# Fitting a minibinder to a Burkholderia SnoaL-like protein

How can a small protein cover a patch that mixes greasy side chains, exposed glycine-rich backbone and acidic glutamates? Nonpolar surface favors burial, while polar groups need partners to replace the water they lose. That is the problem this site on a Burkholderia SnoaL-like domain-containing protein poses for a 64-residue minibinder.

Target sequence: MTPQETIDRMEIQDLLTRYCHAVDRHDWHEFERLFAANATLDYTAFGGPAGSRAEIAAYLEHVTSAMRGTQHTISTSLLIVDGDAATARTAGQAMMISAGEAGDDRVCFVGLWYRDLLVRTECGWRIQRRTQERSWMHNAPPVTAS

Starting binder: SEEEARARIKELTGDKDAEVEELFKSDSTGRVYYKAYKYNDKGDRVFLFFFYFDDNGTLYVFFI

Predicted starting complex, target first:
């Protein structure tokens, strides 16, 4: 591994981490530093939309604002760096927190993968294309009467 | 419609007090996304789930 590839891997990991914080803090301006201007995002694996970074940011704002809170976590990504391009497959979990019947925290856990194509720009690395992949879910809210 | 969605959610959950609220409409597909909720005995709002209807009217739950 070259010194440049080491730096690139560290910068990409930082970018992937900053996404989690941006969503959980509702820092949608940060998407301009995470995604390329022409990036495409596909969030349909969990029923969301596919679209531009602006459309997905608006979607996430509406969904996260309807919750008591959210917390995204990621593991070390499987990265392949090839010059000015990279791919990443990142394991993640999103905790969606709502108010339960007694006013307590009710937590739904969403297990997923992010599959990313990244490009180096003049301003640093950016995600050019992102796809969610559904993996697992725990404590999903029931829909039908019991 | 929101009224139709509310009636269907009440039937599905078995909760006559279930309510719905439109979250947003997708500009690219026109799909309308909803939140289902209810009020507990203290009058607090309790989240149930997020949902939308497909082109055939089938209800799907969605997440983040």
């Amino acid at each position: 591994m070259t010194p440049q590839e080491t730096i690139d891997r560290m910068e990409i990991q930082d970018l992937l981490t900053r996404y989690c914080h941006a969503v959980d803090r509702h820092d949608w301006h940060e998407f301009e530093r995470l995604f390329a201007a022409n990036a495409t995002l596909d969030y349909t694996a969990f029923g969301g939309p596919a679209g531009s970074r602006a459309e997905i940011a608006a979607y996430l704002e509406h969904v996260t604002s309807a919750m008591r809170g959210t917390q995204h976590t990621i593991s070390t990504s499987l990265l392949i760096v090839d010059g000015d391009a990279a791919t990443a497959r990142t394991a993640g979990q999103a905790m969606m927190i709502s108010a339960g019947e007694a006013g307590d925290d009710r937590v739904c856990f969403v297990g997923l993968w992010y599959r990313d194509l990244l490009v180096r720009t003049e301003c640093g690395w950016r995600i050019q294309r992102r796809t969610q992949e559904r993996s697992w879910m725990h404590n999903a809210p029931p829909v039908t009467a019991s | 419609s929101e009224e139709e969605a509310r009636a269907r959610i009440k039937e599905l959950t078995g909760d006559k007090d279930a309510e719905v609220e439109e979250l947003f409409k997708s500009d690219s597909t026109g799909r309308v996304y909803y939140k289902a909720y209810k009020y507990n005995d203290k009058g607090d709002r309790v989240f149930l789930f997020f949902f939308y209807f497909d082109d055939n009217g089938t209800l799907y739950v969605f997440f983040i």

All structures and binding effects here are computed, not measured. Each mutant is built on the running best and compared with it. Residues belong to the binder unless marked as the target's.

## F24->L

Problem: Should we worry that F24->L wrecks binding?

Solution: Yes, binding is predicted to worsen greatly. F24, on the first strand, rests against target helix residues Y59 and H62. With leucine, no reliable complex emerges, suggesting that these two rings favor an aromatic partner.

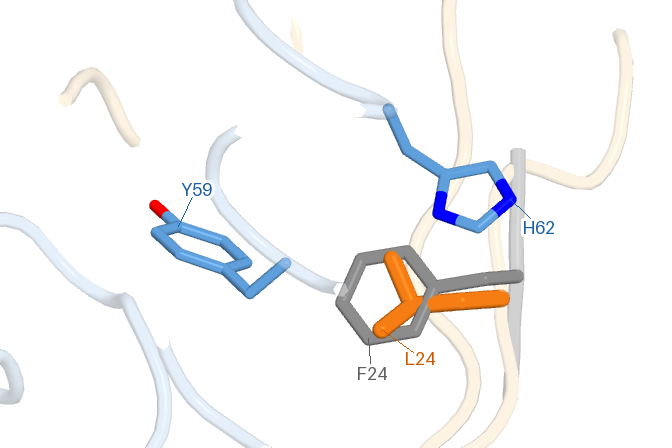
F24->L beside target Y59 and H62, with the old side chain gray, the new one orange and target residues blue. Dashes in these pictures mark polar contacts in a single prediction; a bond that most other predictions lack is treated as absent in the text.

## T13->L + G14->Y

Problem: Does T13->L + G14->Y bring stronger binding than the running best?

Solution: No, predicted binding weakens. At the first helix's end, T13 grazes target V143 and A145, and loop residue G14 grazes that same A145. Neither replacement keeps a steady contact, although V61 gains one with target V143. The turn may dislike bulk or need glycine's flexibility.

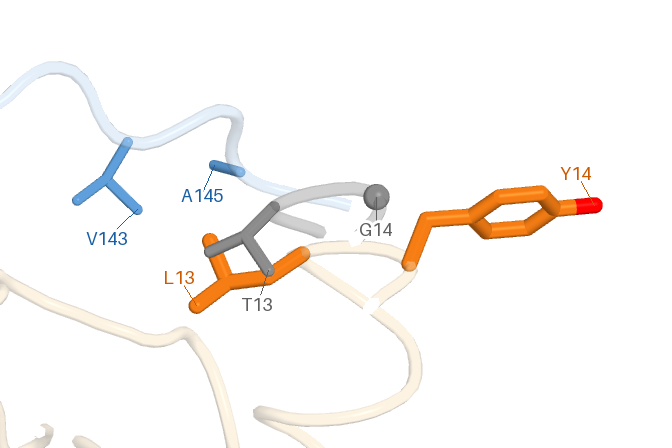
T13->L + G14->Y near target V143 and A145.

## F49->V

Problem: Categorise F49->V: affinity-enhancing, affinity-reducing or affinity-neutral.

Solution: Affinity-reducing, by prediction. Either side chain reaches target P141 and V143 from the third strand, but valine probably buries less of them. Elsewhere, V61 gains target V143 and V46 loses target E101.

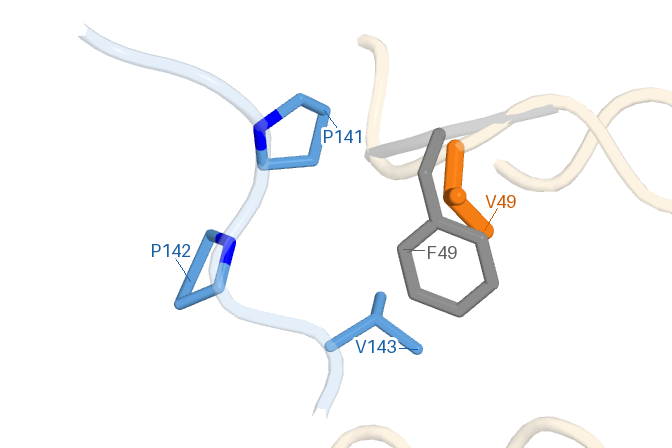
F49->V beside target P141, P142 and V143.

## F24->V

Problem: Weaker or stronger: the binder with F24->V?

Solution: Much weaker in the model. The ring against target Y59 and H62 is removed, and the complex becomes uncertain. Valine suits strands, so missing aromatic surface is a likelier cause than backbone strain.

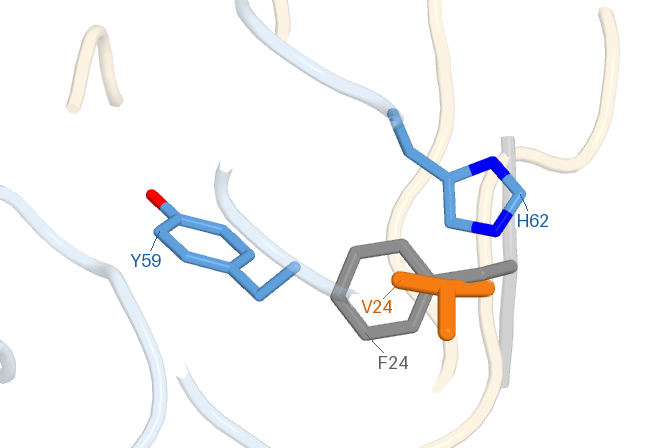
F24->V beside target Y59 and H62.

## K38->M + R45->E

Problem: Is K38->M + R45->E cause for concern?

Solution: Yes, binding is predicted to worsen, and no dependable pose remains. Methionine cannot form the salt bridge that second-strand K38 makes with target E101. R45 has no steady contact, but reversing its charge could also matter near an acidic target loop.

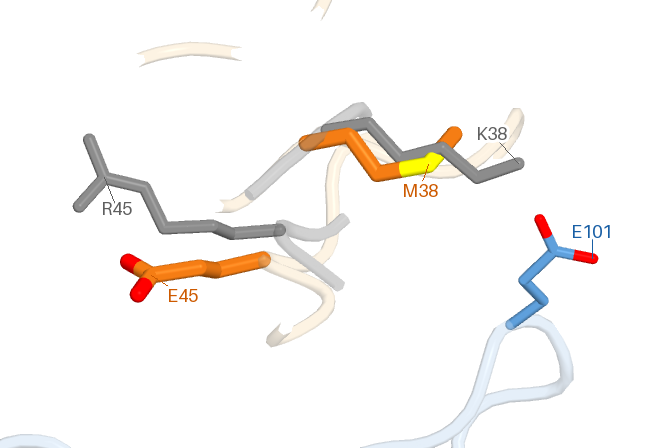
K38->M + R45->E with target E101.

## S28->R + V61->L

Problem: Does S28->R + V61->L bind more strongly than the running best?

Solution: Yes, stronger binding is predicted, and both edits carry forward. Loop residue S28 only brushes target A50 and E55, whereas arginine hydrogen-bonds to that A50's backbone. On the fourth strand, leucine turns V61's marginal contact with target V143 into real packing. I64 also gains target T70. Longer reach plausibly helps at either position.

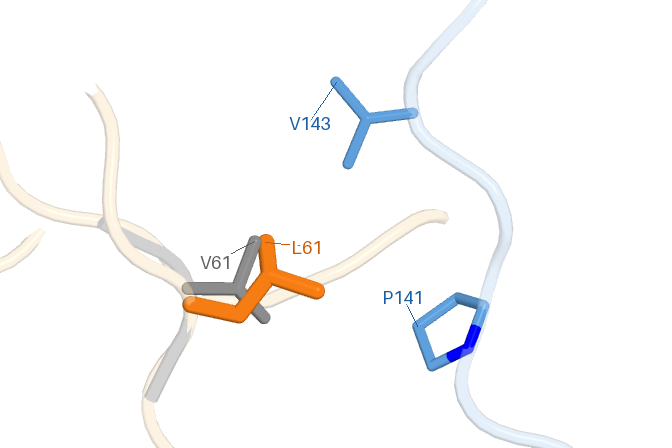
V61->L near target P141 and V143.

## F24->Y + R28->K

Problem: Classify the effect of F24->Y + R28->K on affinity.

Solution: Affinity-enhancing in the model, so this mutant becomes the running best. Tyrosine keeps the ring against target Y59 and H62, adds target A58, and hydrogen-bonds to the backbone of target E55. Lysine gives up arginine's bond to target A50. Elsewhere, L23 gains target V63 and A66 and Y33 gains target G48, while F47 loses target M67 and I64 loses target H72. The new hydroxyl is a plausible cause, though it is not tested alone.

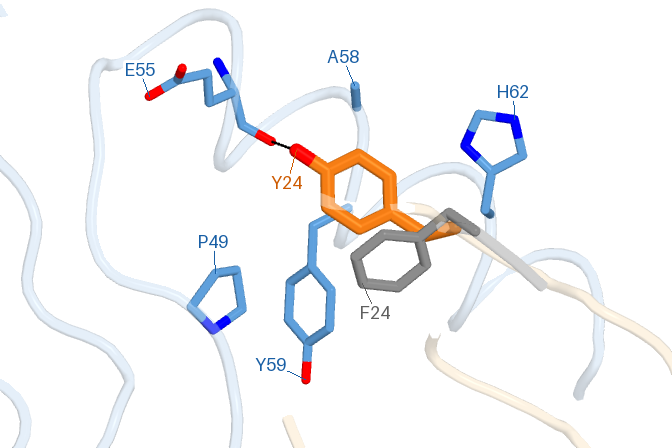
F24->Y among target E55, A58, Y59 and H62.

## L23->Y + F62->T

Problem: Is the binder with L23->Y + F62->T weaker or stronger?

Solution: Far weaker, by prediction. First-strand residue 23 trades target A66 for target Y59 and H62. Near the C-terminus, threonine keeps target G47 but loses F62's contacts with target Y59 and V63. Hydrogen bonds from K35 and N40 to the target backbone also vanish. The contacts gained evidently do not compensate, perhaps because F62's ring leaves a gap.

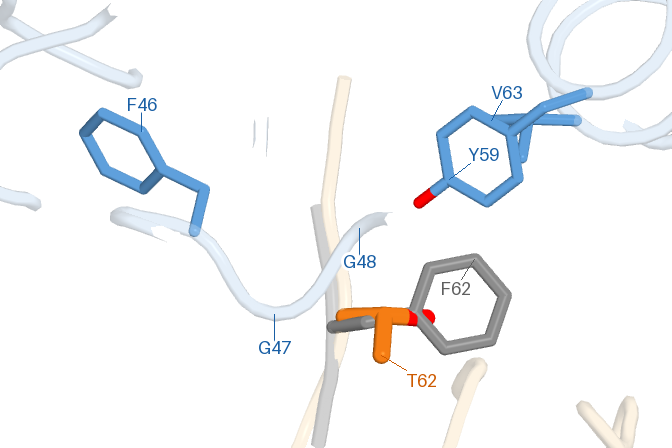
F62->T near target G47, Y59 and V63.

## K28->R + F50->N

Problem: Should we fear for binding with K28->R + F50->N?

Solution: Yes, a large loss is predicted, with no trustworthy pose. K28 only skims the target, while third-strand F50 sits among target V63, A66, M67 and M96. A small polar amide among those greasy groups is the likelier problem.

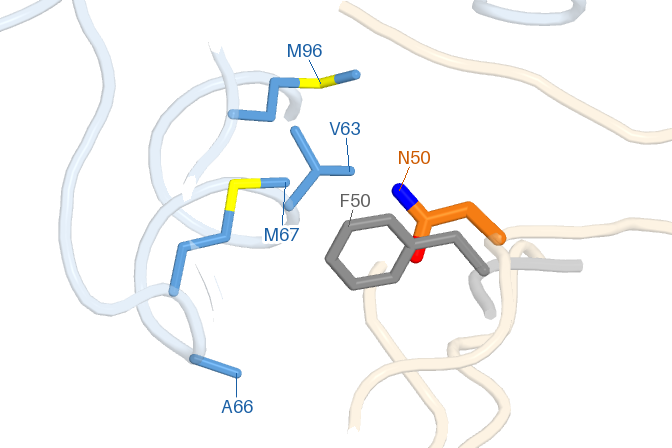
F50->N among target V63, A66, M67 and M96.

## Y33->I + F47->M

Problem: Does Y33->I + F47->M improve on the running best?

Solution: No, modelled binding weakens sharply and the pose is unresolved. Second-strand Y33 lies against target G48, P49 and Y59. Third-strand F47 touches target S98 and pairs its backbone with target A99. Both replacements remain hydrophobic, so ring shape may matter at one or both positions.

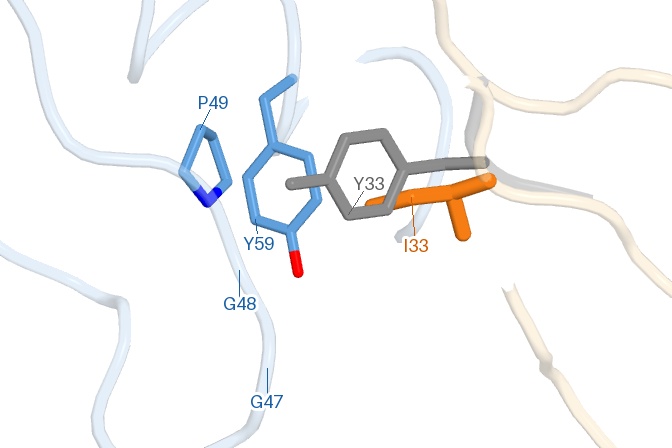
Y33->I, laid onto the earlier design's pose, near target G47, G48, P49 and Y59.

## V46->Q + F47->Y

Problem: Is V46->Q + F47->Y affinity-enhancing, affinity-reducing or affinity-neutral?

Solution: Strongly affinity-reducing, by prediction, with no settled complex. V46 contacts target G100 and E101, next to F47's backbone pairing with target A99. Both edits add polarity, which may be costly to bury, and glutamine favors strands less than valine does.

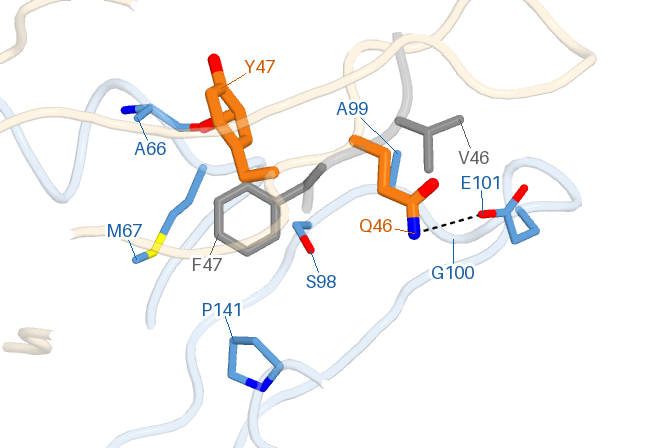
V46->Q + F47->Y near target M67, S98, A99, G100 and E101.

## F63->L + I64->W

Problem: Weaker or stronger: the binder with F63->L + I64->W?

Solution: Much weaker in the model, which cannot place it reliably. F63 nestles among target F46, M96, C108, V110, M137, A140 and P141, with backbone hydrogen bonds to target F46 and Y59. Terminal I64 meets target L60, V63, T70 and M96. Leucine may underfill this pocket, tryptophan may crowd it, or both.

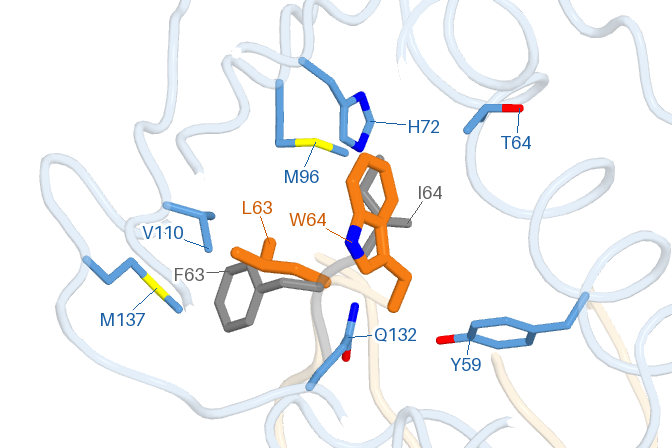
F63->L + I64->W near target Y59, H72, M96, V110 and M137.

## Y33->W + L48->F

Problem: Should we worry about Y33->W + L48->F?

Solution: Yes, binding is predicted to fall steeply, leaving no credible pose. Tryptophan may be too broad for Y33's place against target G48, P49 and Y59. Third-strand L48 hardly reaches target P141, so enlarging it could instead disturb the binder's own packing.

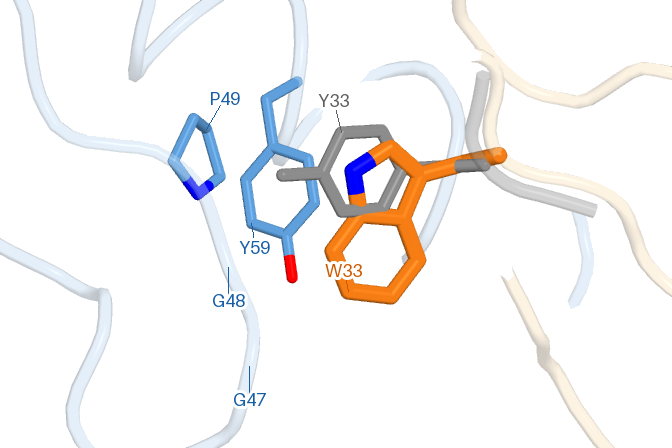
Y33->W, laid onto the earlier design's pose, near target G47, G48, P49 and Y59.

## F50->L + F63->L

Problem: Does F50->L + F63->L bring stronger binding?

Solution: No, predicted binding weakens greatly, and the arrangement is uncertain. The two rings cover adjoining hydrophobic surfaces that share target M96. Leucine keeps the greasiness but probably fills too little space, though neither edit is isolated.

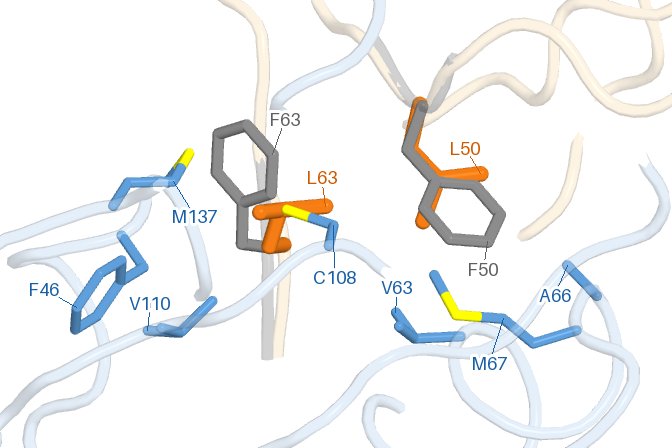
F50->L + F63->L among target F46, V63, M67, V110 and M137.

## S26->D

Problem: Categorise the effect of S26->D on affinity.

Solution: Affinity-enhancing, by prediction, and the edit is kept. First-strand S26 has no steady contact, and aspartate only brushes target P49 and A50. However, Y33 gains a hydrogen bond to the backbone of target G47. The benefit may be indirect, with aspartate steadying the nearby turn.

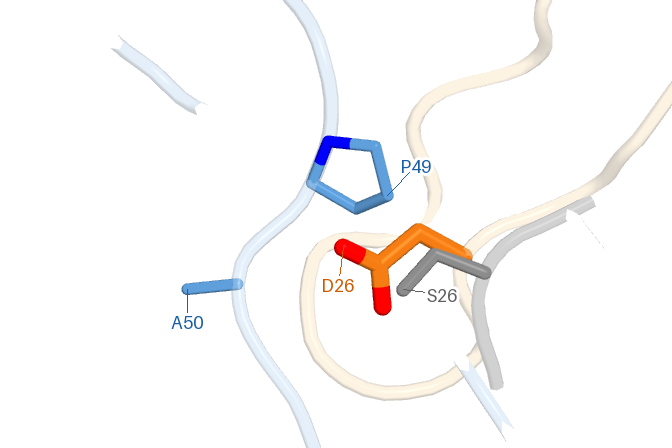
S26->D near target P49 and A50.

## T13->L + K38->R

Problem: Is the binder with T13->L + K38->R weaker or stronger?

Solution: Weaker in the model. Arginine preserves the salt bridge to target E101, but L13 again loses threonine's light touch on target V143 and A145. L23, Y33 and V46 lose target V63, P49 and G100, respectively. T13->L now appears in two setbacks, which casts suspicion without isolating it.

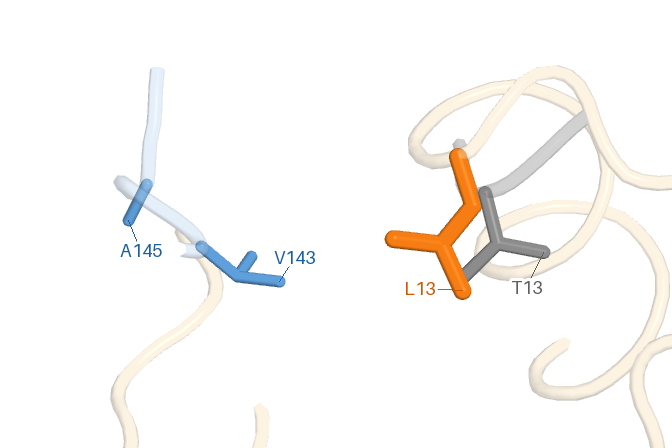
T13->L near target V143 and A145.

## K28->R

Problem: Is there reason to worry about K28->R?

Solution: No, predicted binding is about the same, and the running best stays. K28 now forms a salt bridge with target E55, whereas arginine merely grazes target A50, so that bridge seems dispensable. This tolerance points to F24->Y and F50->N as the active edits in their earlier pairs, although the background differs.

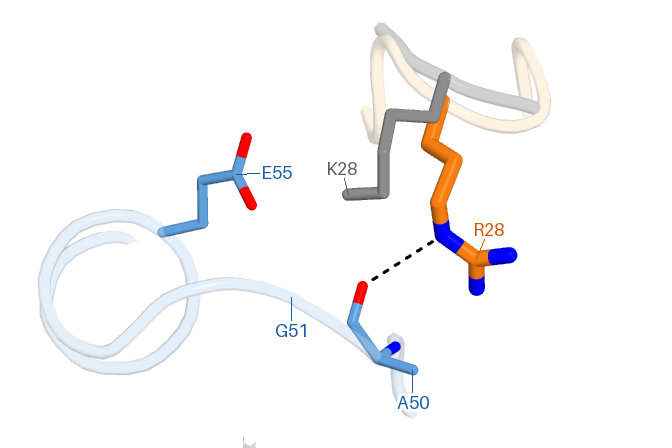
K28->R near target A50, G51 and E55.

## What this target wants

The best design carries F24->Y + S26->D + S28->K + V61->L. It is predicted to bind far better than the start, with a confidently modelled interface.

Final binder: SEEEARARIKELTGDKDAEVEELYKDDKTGRVYYKAYKYNDKGDRVFLFFFYFDDNGTLYLFFI

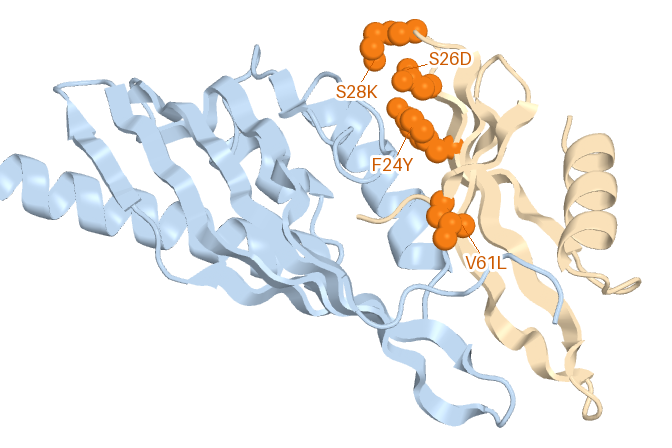
The final complex, with the target pale blue, the binder pale orange and side chains that differ from the start as orange spheres.

The predictions favor a hydrophobic, largely aromatic center. F63 and I64 occupy the pocket around target M96, with F50 alongside and F62 against target Y59 and V63. Position 24 wants a ring against target Y59, apparently best as tyrosine bonded to the backbone of target E55. F49 and L61 cover target V143.

Around this center, the models favor Y33 along target G47 to P49, and V46 and F47 along target S98 to E101. They also favor aspartate at 26, lysine or arginine at 28, and K38 facing target E101.

The predictions argue most directly against aliphatic residues at 24 and a small side chain at 49. Paired edits also caution against shrinking F50, F62 or F63, replacing Y33, adding polarity at 46 and 47, and adding bulk at 13, 14 or 64.